Fitting a nanobody to the DH domain of RasGRF1

Our target is the DH domain of mouse Ras-specific guanine nucleotide-releasing factor 1: KRNQVVFSMLEAEAEYVQQLHILVNNFLRPLRMAASSKKPPITHDDVSSIFLNSETIMFLHQIFYQGLKARISSWPTLVLADLFDILLPMLNIYQEFVRNHQYSLQILAHCKQNRDFDKLLKQYEAKPDCEERTLETFLTYPMFQIPRYILTLHELLAHTPHEHVERNSLDYAKSKLEELSRIMHDE

The starting binder is this nanobody: QLQLVESGGGLVQAGGSMRLSCAASGSFTDLFSGWHRQAPGKQRELVAAIALEYTAYDDSVKGRFTISRDNTKNTVYLQMNSLKVEDTAVYYCARLVREGGRDYEYWGQGTQVTVSS

Co-folded model of the target and the binder:
Amino acid sequence: KRNQVVFSMLEAEAEYVQQLHILVNNFLRPLRMAASSKKPPITHDDVSSIFLNSETIMFLHQIFYQGLKARISSWPTLVLADLFDILLPMLNIYQEFVRNHQYSLQILAHCKQNRDFDKLLKQYEAKPDCEERTLETFLTYPMFQIPRYILTLHELLAHTPHEHVERNSLDYAKSKLEELSRIMHDE
Amino acid sequence: QLQLVESGGGLVQAGGSMRLSCAASGSFTDLFSGWHRQAPGKQRELVAAIALEYTAYDDSVKGRFTISRDNTKNTVYLQMNSLKVEDTAVYYCARLVREGGRDYEYWGQGTQVTVSS
Repeated sequence: KRNQVVFSMLEAEAEYVQQLHILVNNFLRPLRMAASSKKPPITHDDVSSIFLNSETIMFLHQIFYQGLKARISSWPTLVLADLFDILLPMLNIYQEFVRNHQYSLQILAHCKQNRDFDKLLKQYEAKPDCEERTLETFLTYPMFQIPRYILTLHELLAHTPHEHVERNSLDYAKSKLEELSRIMHDE
Repeated sequence: QLQLVESGGGLVQAGGSMRLSCAASGSFTDLFSGWHRQAPGKQRELVAAIALEYTAYDDSVKGRFTISRDNTKNTVYLQMNSLKVEDTAVYYCARLVREGGRDYEYWGQGTQVTVSS
């Protein structure tokens, strides 16, 4: 019940970390290098506008995944609330990403009018681990992940007794993620 | 207001080692800490991060750099081994902390690391 929710969360987190890793290592970092070349197909400002703080998001979730995996491996003492304390401080980072996401996609569309950039981007997208997904798709995954955590926490709370030591901390985590989701709608 | 004191930088030959320190004063809970670097003419990038006992590293420093935290000294360290000329940058400590029920991000002043060949 509760453990099945947590195992599902671990699988979903592994997938998200992989998506973020592809975003950063197959796109962000090679494009950052291209922006420093002699005839850059993209500026550093445009790279920053497209990718925002996605590098920090990737590091956060790599740490969160390691923590989640370790806690599940340490059964029967499955205490998760302090892991969500890792996610909650990053609200400002996700807010910045959310606020600017549509503008980032507009900048990307504009950059694709440069033939050298478009050719380079298509080469990056053709790598096998991209599985025929576009940069736009990878940039959008963080937008869907916040609602997934809210649903996961809702399900976890449904299987957590009111007297459980973690109850208040999990409630707090859910409420803060709901606050971020409201910002996503209003922005 | 929390203050960060960075130390440990300077000039080192390629292949050498150096440890950066980022000490914080005050009463707080560490949430997420990292070392960023900015090479001349390049963008600032995160290279190592720590939260709880878990760490993450940029691929370019994995196996060579180790981030750690000493909770008794409120200090985050970056141990840099097998240094390369391309590691030359200003290194910034960033610490996300919970203080009085609110979350704050603090940055160090920056520490120059120069690796000569």

Residues are numbered sequentially along each chain, without an antibody numbering scheme. Every structure and outcome here is a model's prediction, and none has been checked by experiment.

The site is mostly helical, with a hydrophobic stretch formed by target F59, L60, I63, I86, P89 and M90, and charged residues nearby. Binder F32 in CDR1 and A49, A51 and A56 in CDR2 cover the area around F59 and I63, while L96 in CDR3 lies against P89 and M90. Binder E45, D58 and R98 form salt bridges with target R32, R29 and D85, respectively. Each variant is made from the best design so far, the incumbent, and compared with it.

We begin with Y54I+R98H, which is predicted to diminish binding. In CDR2, the tyrosine spans target Q66, G67 and A70, whereas isoleucine meets I63 and G67. Histidine, shorter than arginine and mostly neutral, loses the salt bridge to target D85. Either loss could contribute.

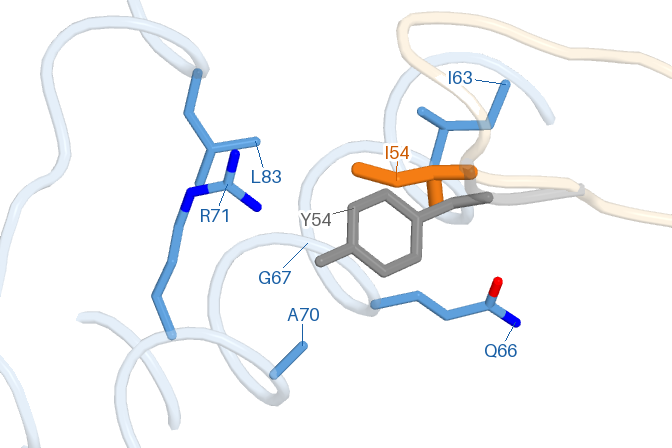
Y54I beside target I63, Q66, G67 and A70, with the old side chain gray, the new one orange and target residues blue. Dashes in these pictures mark polar contacts in a single prediction; the text counts only contacts that most of the models share.

With T55A+E105L, the modelled interface deteriorates sharply. Alanine keeps the backbone hydrogen bond from position 55 to target Q66, and position 105 in CDR3 has no stable contact either way. Binder L46 loses its bond to target E55, but the swapped residues' own contacts leave the result unexplained.

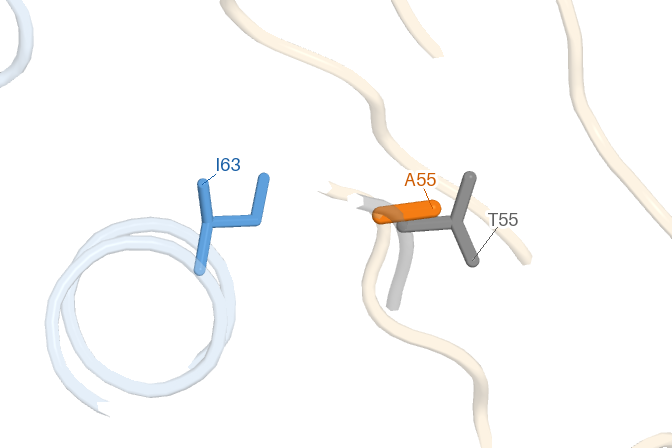
T55A next to target I63.

T55I+A56W is predicted to be severely damaging. The original residues bond to target Q66 and rest against F59 and I63, while the variant cannot be placed reliably. Tryptophan may be too bulky for the space alanine occupies.

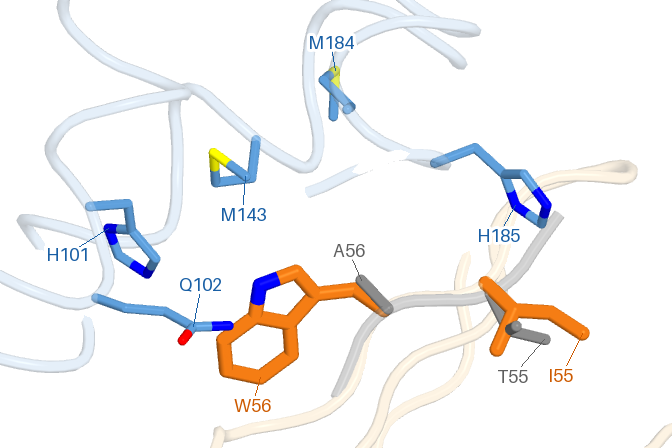
T55I+A56W near target H101, Q102 and M143, with the old binder overlaid on the new pose.

A51E+Y57I is predicted to diminish binding greatly. Glutamate hydrogen-bonds to the backbone of target I86 but gives up alanine's contact with I63, and position 57 stays marginal. A charge among these hydrophobic side chains plausibly costs more than the bond repays.

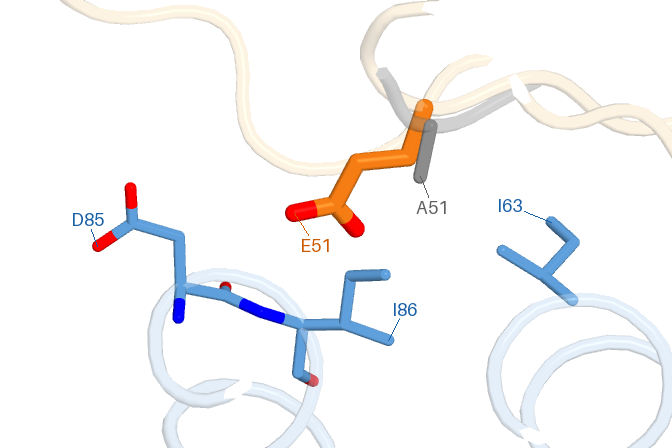
A51E among target I63, D85 and I86.

The swaps A49W+Y54G are predicted to be highly damaging, and no dependable pose emerges. Tryptophan may crowd target F59, where alanine fits, while glycine removes the ring that covers Q66, G67 and A70.

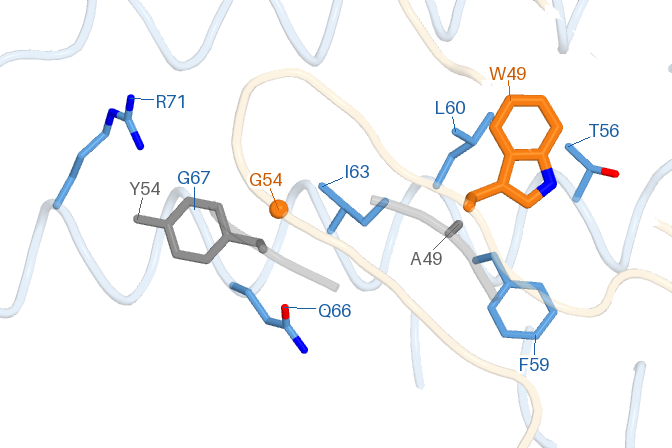
A49W+Y54G with target F59, I63, Q66 and G67.

For T55L+L96V, the modelled interface deteriorates heavily. The pose becomes uncertain, so we cannot trace what happens to the original contacts with target Q66, P89 and M90.

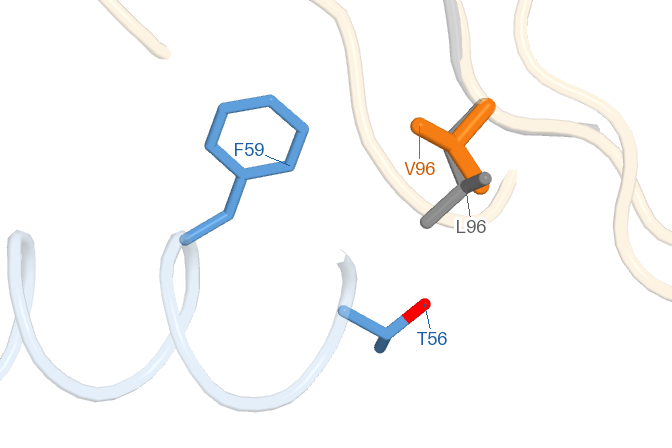
L96V near target T56 and F59, with the old binder superimposed on the new pose.

T55A+R98L is predicted to be tolerated, with little change, so the starting design remains the incumbent. Both the backbone bond to target Q66 and the salt bridge to D85 disappear, while binder F32 gains target T56 and M90. Neither polar link seems essential, though the added packing may compensate.

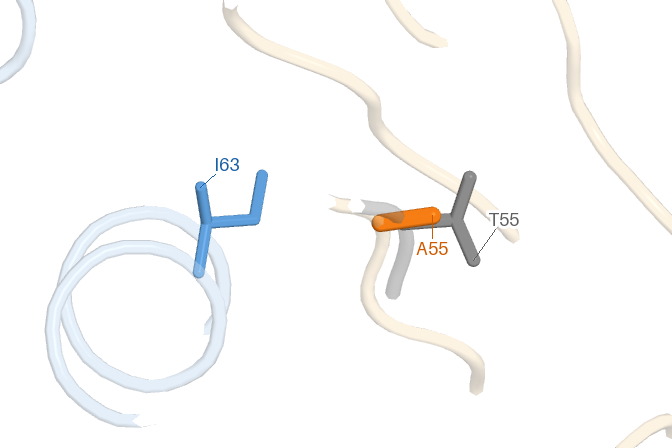
T55A alongside target I63.

E53G+A56T is predicted to diminish binding steeply, leaving no trustworthy pose. Binder E53 has no lasting contact to lose, but A56 sits against target F59 and I63. Branched, polar threonine may fit poorly there, or glycine may loosen CDR2.

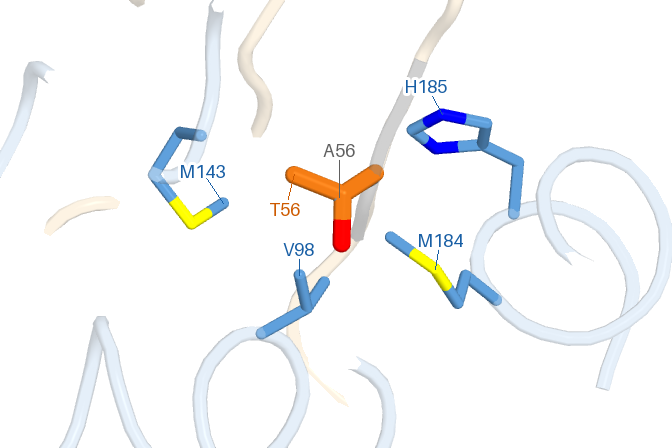
A56T near target V98, M143 and M184, with the old binder laid over the new pose.

With Y57M+R98F, the modelled interface deteriorates badly and the placement is unreliable. Binder Y57 only grazes target F59, and the R98 bridge to target D85 already appears dispensable, so the contacts offer little explanation.

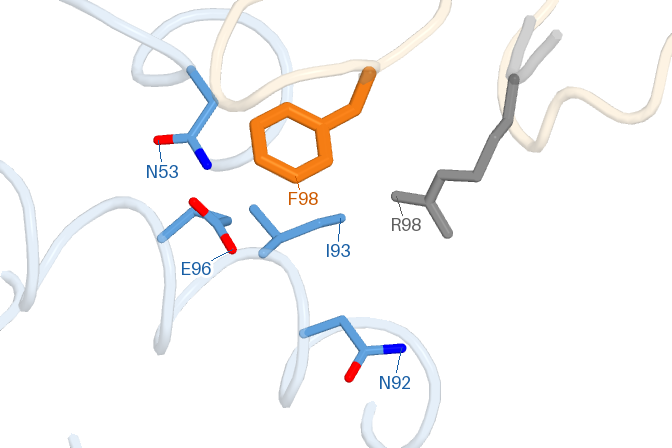
R98F near target N92, I93 and E96, with the old binder aligned to the new pose.

F32L+Y54L is predicted to be very damaging, and the binder has no convincing pose. The swaps remove one ring from target F59, L60 and I63, and another from Q66, G67 and A70. Leucine is hydrophobic too, but may lack the breadth these surfaces need.

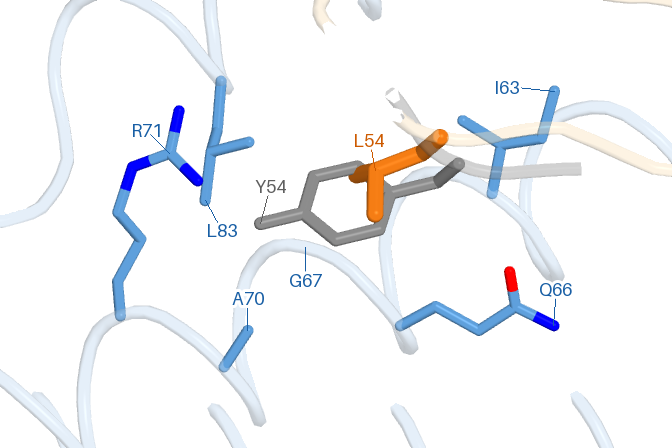
Y54L facing target Q66, G67, A70 and R71.

L52R+A56T is predicted to diminish binding drastically. In CDR2, L52 originally leans on target D82 and I86, but the new pose is too uncertain to interpret. Both variants containing A56T fare poorly, which casts suspicion on threonine without isolating it.

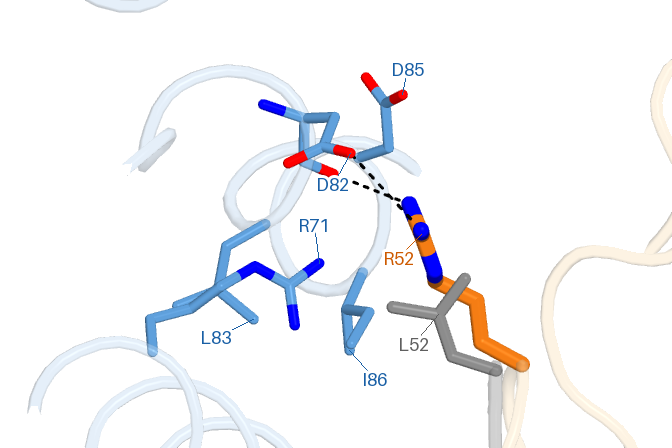
L52R with target R71, D82, D85 and I86.

L52R+L96F is predicted to boost binding greatly and becomes the incumbent. Arginine keeps the packing against target I86 and adds a salt bridge to D82 and a hydrogen bond to its backbone, despite approaching the like-charged R71. Phenylalanine retains target M90 while releasing P89. The charge pairing is an attractive explanation, although the swaps share the credit, and A56T now looks the likelier culprit in the previous variant.

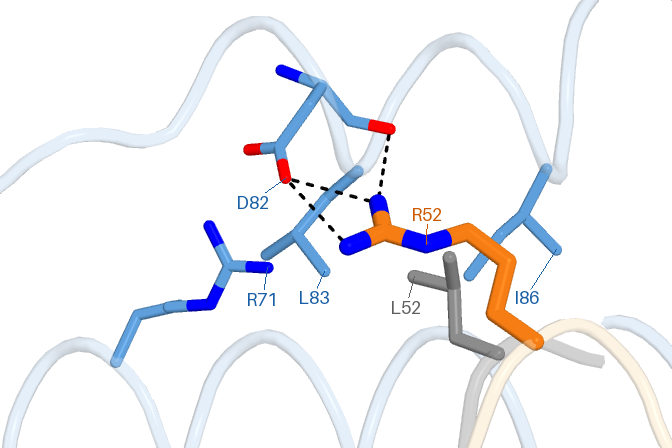
L52R amid target R71, D82, L83 and I86.

With T55S+G101P, the modelled interface improves, and both swaps carry forward. Serine, like threonine before it, just brushes target I63 and Q66, and position 101 in CDR3 has no steady partner. Binder Y54 regains target A70. Any benefit is probably indirect, perhaps through proline stiffening the loop.

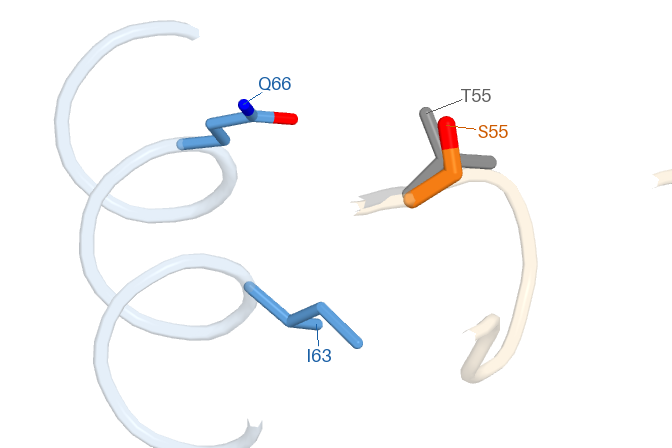
T55S beside target I63 and Q66.

F96Y+R98Y is predicted to be tolerated, without displacing the incumbent. The ring at 96, which here meets target M90 and I93, keeps only I93 as tyrosine, and position 98 loses a faint touch on P89. A new hydrogen bond from binder D103 to target N92 may offset these losses.

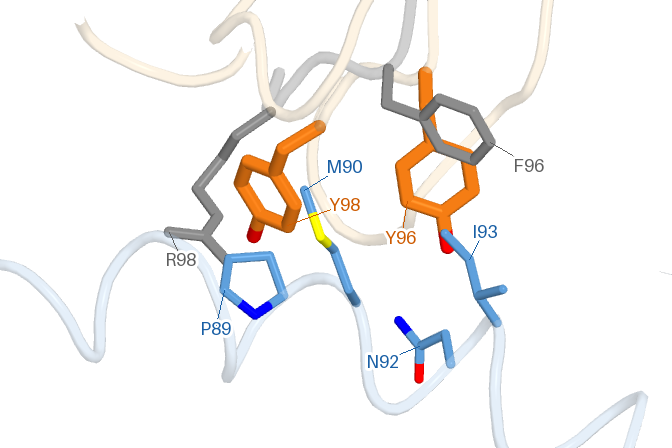
F96Y+R98Y with target P89, M90, N92 and I93.

A56M+D58I is predicted to be strongly damaging, with no reliable placement. Methionine adds bulk where alanine now meets target Q62, and isoleucine cannot reproduce aspartate's salt bridge to R29. Either could unsettle CDR2.

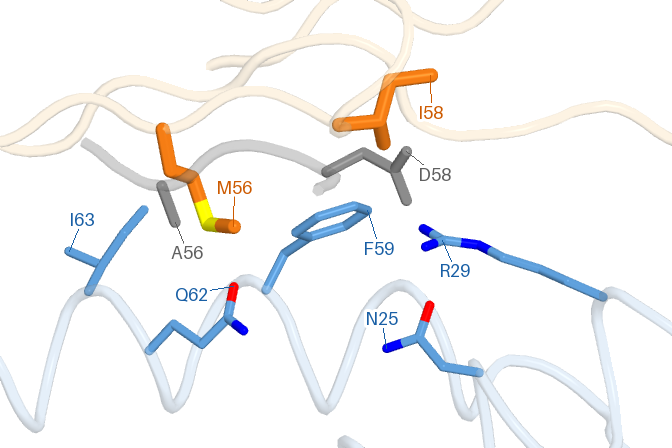
A56M+D58I near target R29, F59, Q62 and I63.

T29I+D103I is predicted to be slightly advantageous and gives us a new incumbent. Binder position 29 in CDR1 makes no stable contact before or after. In CDR3, isoleucine settles against target P89, which aspartate only skims, suggesting that a nonpolar side chain better suits the proline ring.

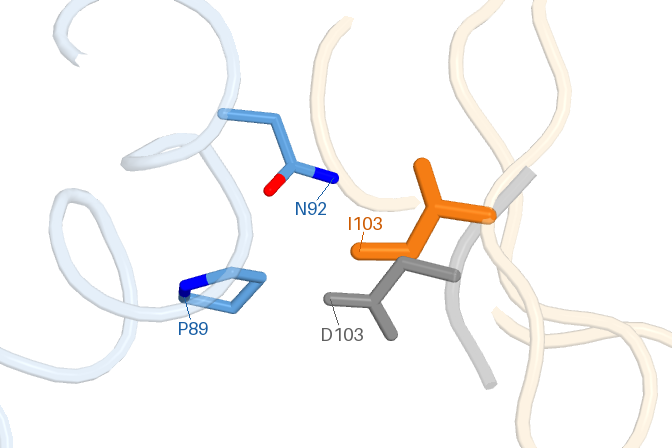
D103I next to target P89 and N92.

R52L+F96L, which restores two starting residues, is predicted to diminish binding. L52 touches target D82, L83 and I86 but forfeits the salt bridges that arginine now makes to D82 and D85. L96 trades target M90 for P89. This supports the value of the R52 and F96 pair, again without separating them.

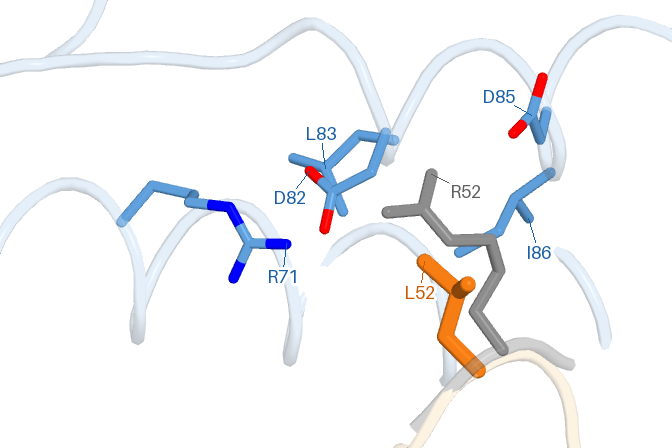
R52L among target D82, L83, D85 and I86.

Under A49V+D58Q, the modelled interface deteriorates substantially. Valine reaches target I63 as well as F59, while neutral glutamine touches R29 and F59 without the salt bridge. Binder F32 leaves target T56, F59 and I63 for P89 and I93, hinting that the hydrophobic core has shifted.

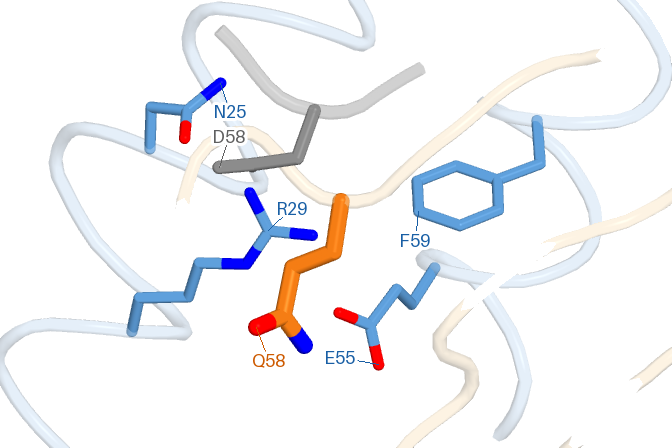
D58Q with target N25, R29, E55 and F59.

Y54V+Y57E is predicted to diminish binding severely. In the incumbent, Y54 covers target Q66, G67, A70, L83 and I86 and hydrogen-bonds to R71, whereas valine reaches only I63. Glutamate at 57 puts a charge near target F59, with scant contact. The lost coverage is a likely cause, though both swaps may matter.

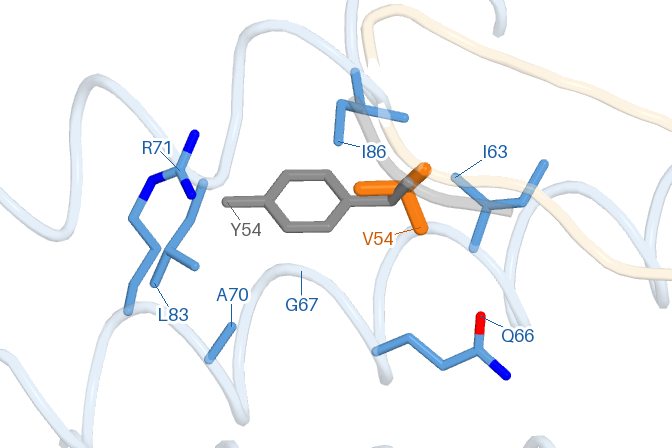
Y54V facing target I63, Q66, A70, R71 and I86.

The best design overall carries T29I+L52R+T55S+L96F+G101P+D103I. Its interface is confidently modelled, and it is predicted to bind far better than the start: QLQLVESGGGLVQAGGSMRLSCAASGSFIDLFSGWHRQAPGKQRELVAAIAREYSAYDDSVKGRFTISRDNTKNTVYLQMNSLKVEDTAVYYCARFVREGPRIYEYWGQGTQVTVSS

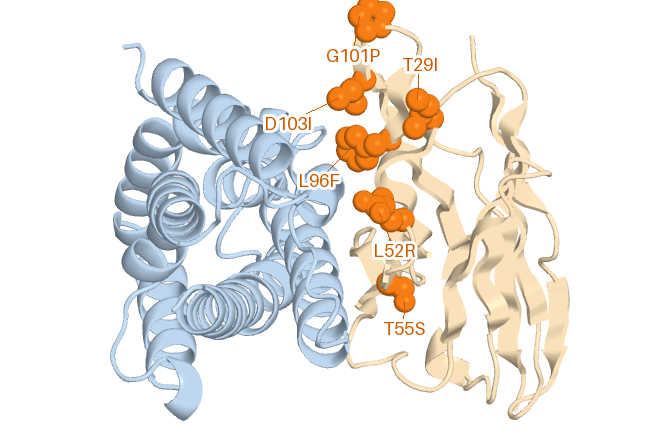
The final complex, with the target pale blue, the binder pale orange and side chains that differ from the start as orange spheres.

So what does this target want? Because the swaps come in pairs, each positional preference is an inference. The predictions favor aromatic rings across the hydrophobic stretch: binder F32 on target F59, L60 and I63, Y54 spanning target Q66, A70 and I86, and F96 on target M90. Around them, they favor complementary charges, with binder R52 facing target D82 and D85, and binder D58 facing target R29. A nonpolar residue at binder 103 may add a little against target P89, and binder S55 with P101 seems to help indirectly.

The predictions also favor keeping alanine at binder 49, 51 and 56, and tyrosine at 57, despite its light contact. They argue against adding bulk or charge at those alanines, replacing the rings at 32 and 54 with smaller side chains, and removing the negative charge at 58.